The target is a YokE-like PH domain-containing protein from the TACK group: MSILKKGIPCESSLVLEDFLFPNETVKYQSANKINYLGEKFYFYITNQRILVYRSKGKFLKKDRIITEKLEDIKSLNYNEKGVMRKKALLSIQTESKRMFFEGKIPDIKAIWQELQKYTKKKGKKQC

The starting binder is a nanobody, numbered sequentially along its chain: QVQLQESGGGLVQAGGSLRLSCAASGSTTPIAQMDWDRQAPGKQRELVATILSSGFVYYADSVKGRFTISRDNAKNTVYLQMNSLKPEDTAVYYCNAENLPPDGTIADYWGQGTQVTVSS

Structure prediction before any mutation:
């Protein structure tokens, strides 16, 4: 957890470590923030979940985190759009939620490639 | 508080076209994500199409090439142009909106649905 970035010099009411289960470790942190629902977040992958995290700052009064279990992910789709200034979209679907993350191609592609390591379904008992 | 109202459903023969609309009221900013879902009798609700405020779109495989989602951000309205309709497109179509309000949790809103019936 030593690699977690806290917000620019402001008090935080939440720390990412407070959202981790006792046996949960971060395996991946996105190099840059990516867009989710019109806001910028860091994207984390742990041994158990994805964590989409934004720290407190000038315009957001509280830390914000959205999580989904890796085992709940049903599909991943990667798409690119644009001609001159191409952007990428990662869609993550679970039984209950459809999440769409946008950003620069290197950032989104890296997340997509890393996620595939942890979300393969090969007939395993995922429960 | 966001309210969604679908319109444009109806009865159409196979091969025909319909255009659905979903107007969002009660929001002062463009809604970040708007979806169309559908549910046929006896089946689970499925995602049909998504449009983001950025203009990115997503389509389910079953409708790619036949359906087009679009939005008018000034009116907070999303549209679904449905062409080459098939009997299997018969369903109640629901509009869904998601936003990220400043004070914390993701806000998720659903309309009441509009019936689309495609006769053979």
């Amino acid at each position: 957890m030593s690699i977690l970035k806290k917000g620019i010099p402001c008090e935080s009411s939440l720390v990412l470590e407070d959202f981790l289960f006792p046996n949960e470790t971060v395996k991946y942190q996105s190099a840059n923030k990516i867009n989710y629902l019109g806001e910028k977040f860091y994207f984390y992958i742990t041994n158990q979940r994805i964590l989409v995290y934004r720290s407190k700052g000038k315009f957001l009064k509280k830390d914000r985190i959205i999580t989904e279990k890796l085992e709940d992910i049903k599909s991943l789709n990667y798409n690119e759009k644009g001609v001159m200034r191409k952007k990428a979209l990662l869609s993550i679907q679970t039984e209950s939620k459809r999440m769409f993350f946008e950003g620069k191609i290197p950032d989104i592609k890296a997340i997509w490639q890393e996620l595939q390591k942890y979300t393969k379904k090969k007939g395993k008992k995922q429960c | 508080q966001v309210q969604l109202q679908e319109s444009g459903g109806g009865l159409v023969q196979a091969g025909g076209s319909l255009r659905l609309s979903c107007a969002a009221s009660g929001s002062t900013t463009p809604i970040a994500q708007m979806d169309w879902d559908r549910q046929a009798p006896g089946k689970q609700r499925e995602l049909v199409a998504t449009i983001l405020s950025s203009g990115f779109v997503y389509y389910a495989d079953s409708v790619k090439g036949r359906f087009t989602i679009s939005r008018d951000n000034a009116k907070n309205t999303v549209y679904l142009q449905m062409n080459s309709l098939k009997p299997e497109d018969t369903a109640v179509y629901y509009c869904n909106a998601e936003n990220l309000p400043p004070d914390g949790t993701i806000a998720d809103y659903w309309g009441q649905g509009t019936q689309v019936t495609v006769s053979s």

Every structure and binding outcome here comes from computation, not experiment.

## Step 1: Tyr58 and Leu100

The binder's Tyr58 hydrogen-bonds to target Gln93 and lies against Phe100, while its Leu100 sits among target Leu37, Glu39, Phe41 and Arg64. What happens with threonine in place of Tyr58 and isoleucine in place of Leu100?

Prediction: Computed binding holds steady, and the start remains the parent sequence. Isoleucine, similarly sized and hydrophobic, keeps leucine's partners. Thr58 only grazes the target, suggesting that tyrosine's hydrogen bond is dispensable.

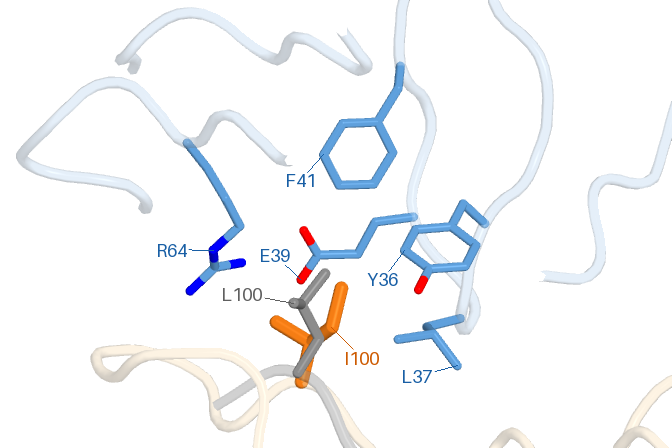
Isoleucine in place of Leu100 near target Leu37, Glu39, Phe41 and Arg64, with the old side chain gray, the new one orange and target residues blue. Here and below, any dashes link polar atoms that lie close in one sampled model; some don't hold up in repeat predictions, and the text doesn't count them.

## Step 2: Leu52 and Leu100

The binder's Leu52 rests on target Phe100 and Glu102. How does phenylalanine in place of Leu52 fare, along with proline in place of Leu100, beside target Leu37 and Phe41?

Prediction: The design ranks far worse and is dropped. The model cannot place it reliably, so there are no contacts to explain why.

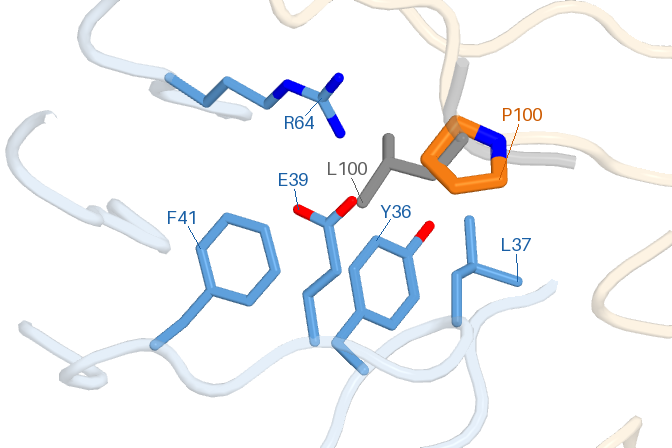
Proline in place of Leu100, near target Leu37, Glu39, Phe41 and Arg64.

## Step 3: Phe56 and Glu98

The binder's Phe56 covers target Lys81, Lys87, Ala88, Leu89 and Glu102, and its Glu98 brushes Leu37, Lys97 and Arg98. What follows from methionine in place of Phe56 and glutamine in place of Glu98?

Prediction: Computed binding goes up, and this becomes the parent sequence. Met56 keeps Lys81, Leu89 and Glu102, while Gln98 stays peripheral. Flexible methionine may fit better than a rigid ring, but either change could be responsible.

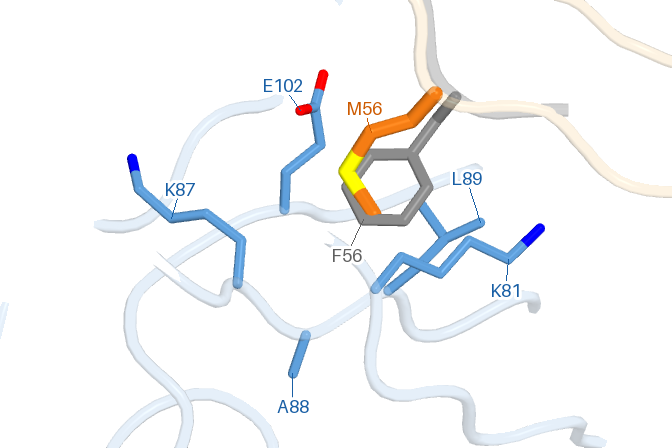
Methionine in place of Phe56, near target Lys81, Leu89 and Glu102.

## Step 4: Val57 and Tyr58

The binder's Val57 skims target Lys81 and Leu89. Its Tyr58 now meets target Asn77, Ser91 and Phe100 and hydrogen-bonds to Gln93. What about threonine in place of Val57 and tryptophan in place of Tyr58?

Prediction: The modelled interaction gets stronger, and both changes join the parent sequence. Thr57's backbone hydrogen-bonds to target Lys81, Trp58 rests on Phe100 alone, and Met56 leaves Glu102. The new bond or the broader ring may account for the gain.

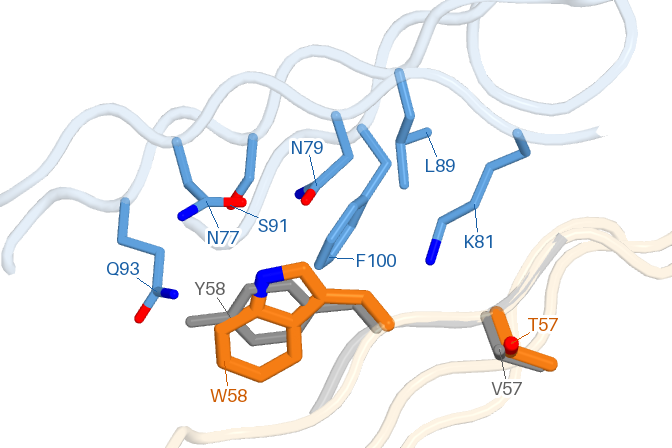
Tryptophan in place of Tyr58 and threonine in place of Val57, near target Lys81, Gln93 and Phe100.

## Step 5: Gly104 and Asp108

The binder's Gly104 grazes target Arg64, and its Asp108 has no lasting partner. What comes of leucine in place of Gly104 and glutamate in place of Asp108?

Prediction: The ranking hardly moves, so the parent sequence stays. Leu104 leans on target Arg64 and Glu108 brushes Arg98, apparently adding little.

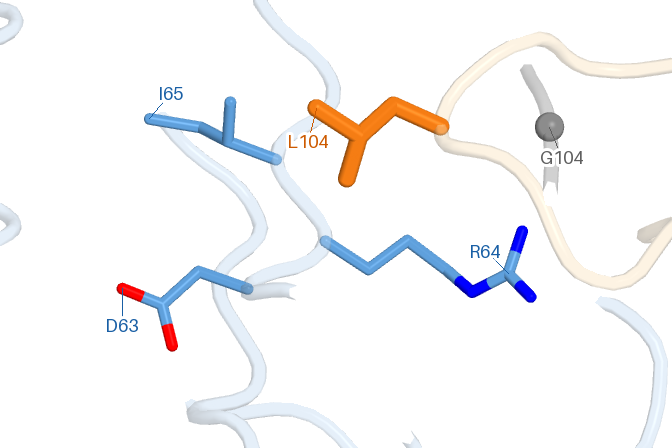
Leucine in place of Gly104, near target Asp63, Arg64 and Ile65.

## Step 6: Thr29 and Ala32

The binder's Thr29 makes no steady contact, while its Ala32 sits against target Leu37. How do serine in place of Thr29 and glutamine in place of Ala32 compare?

Prediction: The calculation has no preference, and neither change is kept. Ser29 stays free. Gln32 keeps Leu37 and hydrogen-bonds to the backbone of target Gly38, perhaps offsetting the loss of Thr57's bond to Lys81.

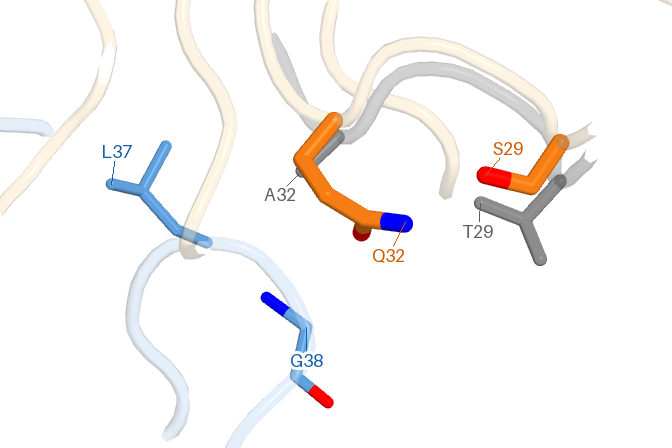
Glutamine in place of Ala32 and serine in place of Thr29, with target Leu37 and Gly38.

## Step 7: Leu100 and Gly104

Both binder residues border target Arg64, Leu100 closely and Gly104 lightly. What happens with arginine in place of Leu100 and aspartate in place of Gly104?

Prediction: Computed binding goes down, and the pair is set aside. The binder's Arg100 keeps target Leu37 and Glu39 but loses Phe41 and Arg64, and Asp104 forms no salt bridge. A positive charge may suit this partly hydrophobic site poorly.

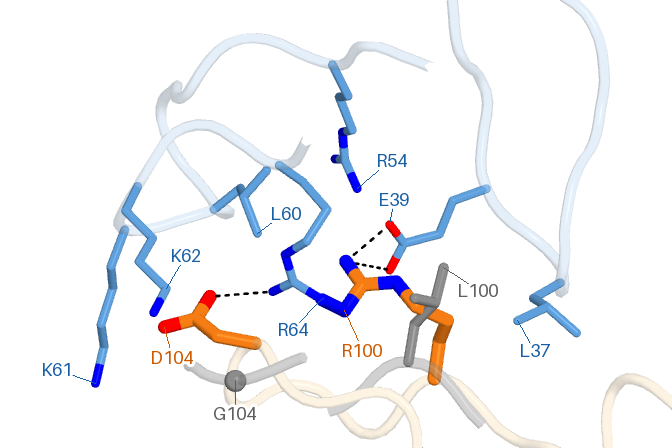
Arginine in place of Leu100 and aspartate in place of Gly104, near target Leu37, Glu39 and Arg64.

## Step 8: Gln33 and Met56

The binder's Gln33 touches target Leu37 and Phe100 and hydrogen-bonds to Arg98's backbone. Its Met56 lies along target Lys81, Lys87 and Leu89. What about valine in place of Gln33 and glutamate in place of Met56?

Prediction: The calculation strongly disfavors this design, which is dropped. Val33 retains only Leu37, Glu56 merely skims the lysines and Glu102, and Trp58 loses Phe100. Valine cannot make glutamine's side-chain bond, and glutamate probably replaces methionine's hydrophobic contact poorly.

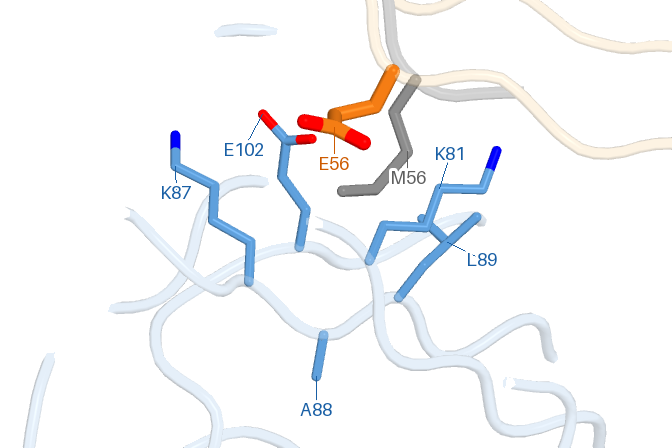
Glutamate in place of Met56, near target Lys81, Lys87, Leu89 and Glu102.

## Step 9: Ser54 and Pro102

The binder's Ser54 hydrogen-bonds to target Glu102, and its Pro102 brushes Leu60 and Arg64. What follows from lysine in place of Ser54 and tyrosine in place of Pro102?

Prediction: By the model, this design is far less likely to bind, so the parent sequence stands. Tyr102 only grazes target Phe59, Leu60 and Arg64. Lys54 loses the bond to Glu102 despite their opposite charges, perhaps being too long.

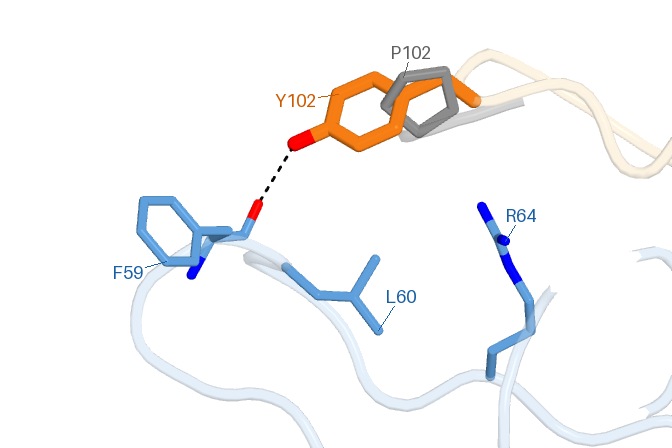
Tyrosine in place of Pro102, near target Phe59, Leu60 and Arg64.

## Step 10: Thr50 and Leu100

The binder's Thr50 meets target Phe100, and its Leu100 occupies the site between target Leu37 and Arg64. How do isoleucine in place of Thr50 and alanine in place of Leu100 fare?

Prediction: The modelled interaction gets much weaker, and neither is kept. Ile50 still meets Phe100, but Ala100 scarcely reaches the target, probably leaving a gap. The binder's Gln33 and Thr57 also lose their hydrogen bonds.

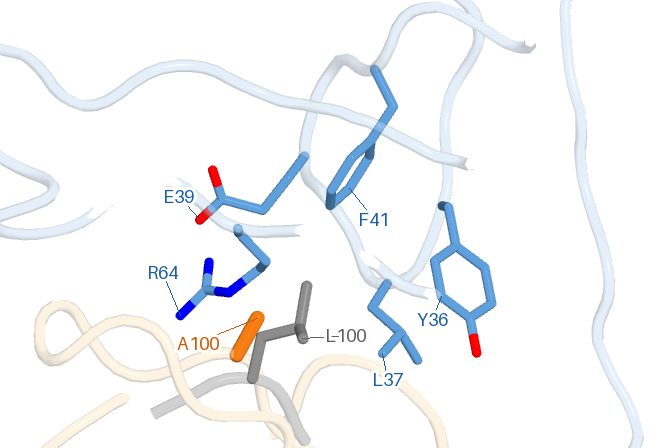
Alanine in place of Leu100, near target Leu37, Glu39, Phe41 and Arg64.

## Step 11: Thr50 and Gly104

With the binder's Thr50 against target Phe100 and its Gly104 near Arg64, what comes of tryptophan in place of Thr50 and aspartate in place of Gly104?

Prediction: The design ranks far worse and is discarded. No trustworthy complex emerges, so crowding by tryptophan is only a guess.

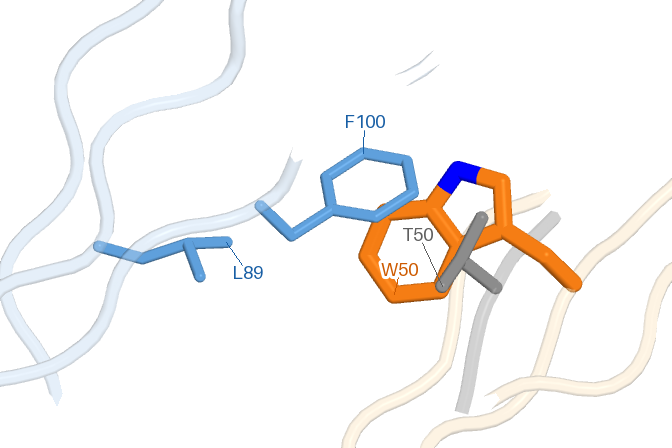
Tryptophan in place of Thr50, near target Leu89 and Phe100.

## Step 12: Leu52 and Gly104

The binder's Leu52 rests on target Phe100, and its Gly104 skims Arg64. What happens with glycine in place of Leu52 and asparagine in place of Gly104?

Prediction: Computed binding falls sharply, leaving the parent sequence unchanged. Gly52 loses Phe100, Asn104 only brushes target Asp63, Arg64 and Ile65, and the bonds from Gln33 and Thr57 vanish. Uncovering the target's ring is a plausible cause.

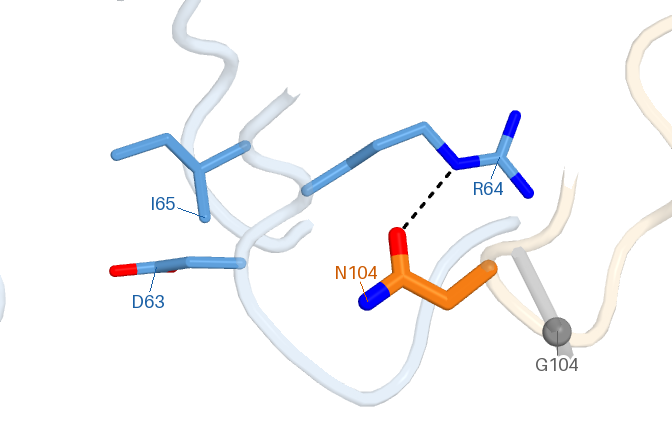
Asparagine in place of Gly104, near target Asp63, Arg64 and Ile65.

## Step 13: Leu52 and Trp58

Both binder residues lie against target Phe100. What about asparagine in place of Leu52 and methionine in place of Trp58?

Prediction: This pair is heavily disfavored by the calculation and is dropped. Met58 reaches target Asn77, Leu89, Ser91 and Phe100, while Asn52 trades Phe100 for a hydrogen bond to Glu102. The binder's Leu47 also loses Phe100, and Gln33 loses its bond. Hydrophobic cover of the ring may matter more than an added polar contact.

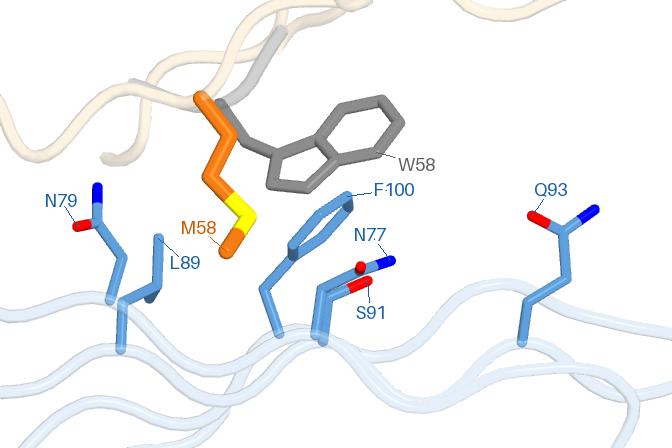
Methionine in place of Trp58, near target Asn77, Leu89, Ser91 and Phe100.

## Step 14: Ala32 and Ser54

The binder's Ala32 touches target Leu37, and its Ser54 bonds to Glu102. How do phenylalanine in place of Ala32 and glycine in place of Ser54 compare?

Prediction: The modelled interaction gets weaker, so the parent sequence remains. Phe32 spreads over target Leu37 and Gly38, but Gly54 loses contact. As in step 9, the missing serine hydroxyl may contribute.

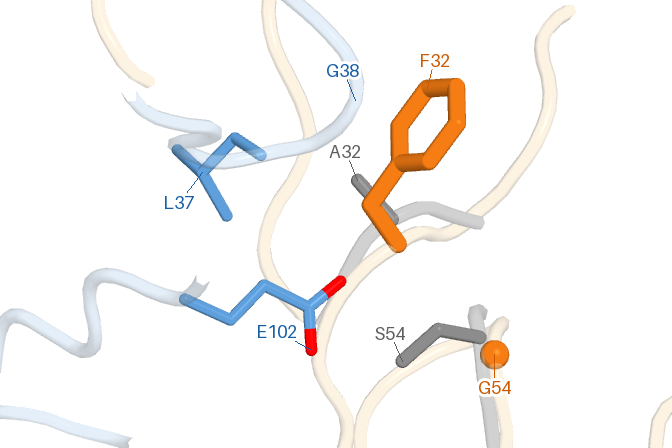
Phenylalanine in place of Ala32 and glycine in place of Ser54, with target Leu37, Gly38 and Glu102.

## Step 15: Asp35 and Pro102

The binder's Asp35 forms a salt bridge with target Arg98, and its Pro102 grazes Leu60 and Arg64. What follows from serine in place of Asp35 and arginine in place of Pro102?

Prediction: Computed binding stays about level, and neither is adopted. Arg102 remains peripheral, while the salt bridge and Thr57's bond disappear. The binder's Asp37, also paired with Arg98, may suffice.

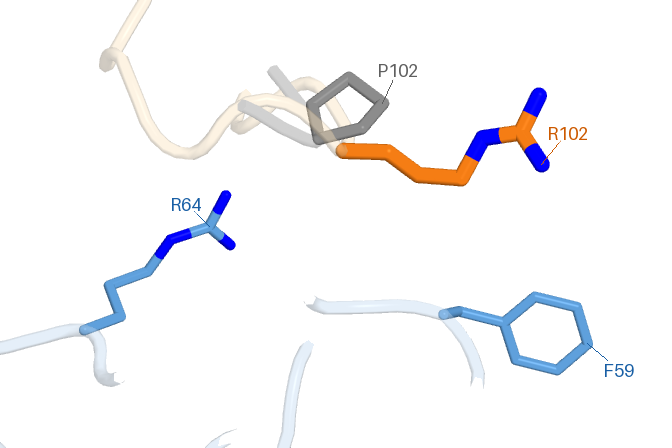
Arginine in place of Pro102, near target Phe59 and Arg64.

## Step 16: Ala32 and Thr57

The binder's Ala32 meets target Leu37, and its Thr57 backbone bonds to Lys81. What comes of valine in place of Ala32 and leucine in place of Thr57?

Prediction: The design ranks worse and is not kept. Val32 adds contact with target Gly38, but Leu57 loses the bond. The binder's Thr105 gains a backbone bond to Arg64 while Ile106 leaves Tyr36 and Leu37, hinting at an unhelpful shift of CDR3.

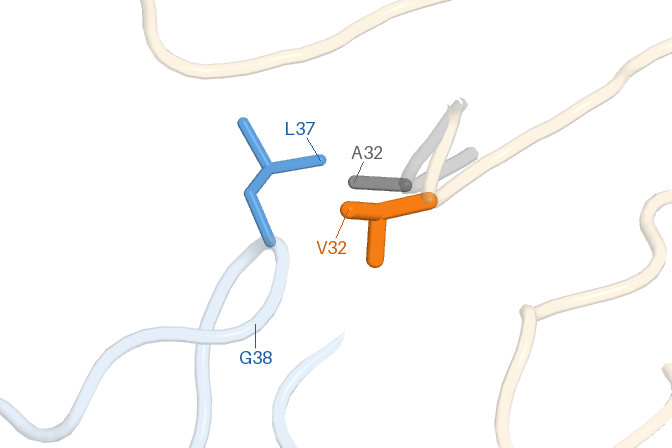
Valine in place of Ala32, near target Leu37 and Gly38.

## What this target wants

The best design comes from step 4, carries Met56, Thr57, Trp58 and Gln98, and ranks far better than the start: QVQLQESGGGLVQAGGSLRLSCAASGSTTPIAQMDWDRQAPGKQRELVATILSSGMTWYADSVKGRFTISRDNAKNTVYLQMNSLKPEDTAVYYCNAQNLPPDGTIADYWGQGTQVTVSS

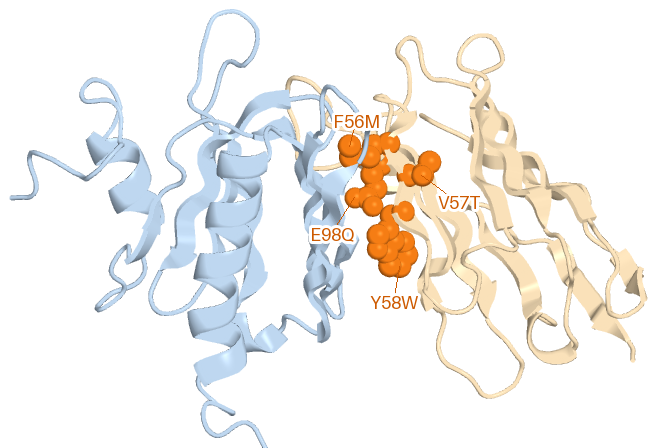
The whole final complex, with the target pale blue, the binder pale orange and side chains that differ from the start as orange spheres.

Because changes came in pairs, individual preferences are inferences. The predictions favor surrounding target Phe100 with the binder's Leu47, Thr50, Leu52 and Trp58. They also favor a leucine-sized hydrophobic side chain at binder position 100, facing target Leu37 and Phe41, with Ile106 against Tyr36, Leu37 and Ile66.

Around these patches, the favored binder has flexible Met56 along target Lys81, Lys87 and Leu89, Ser54 bonding to Glu102, and Gln33 bonding to Arg98's backbone. Its Thr57 and Pro101 backbones bond to target Lys81 and Arg64, respectively. Two aspartates face Arg98, though Asp35 appears dispensable.

The calculations disfavor designs that replace the binder's Gln33, Thr50, Leu52 or Ser54, put glutamate at 56, or put proline, alanine or arginine at 100. Extra contact at binder positions 32, 102 and 104 brings no predicted gain.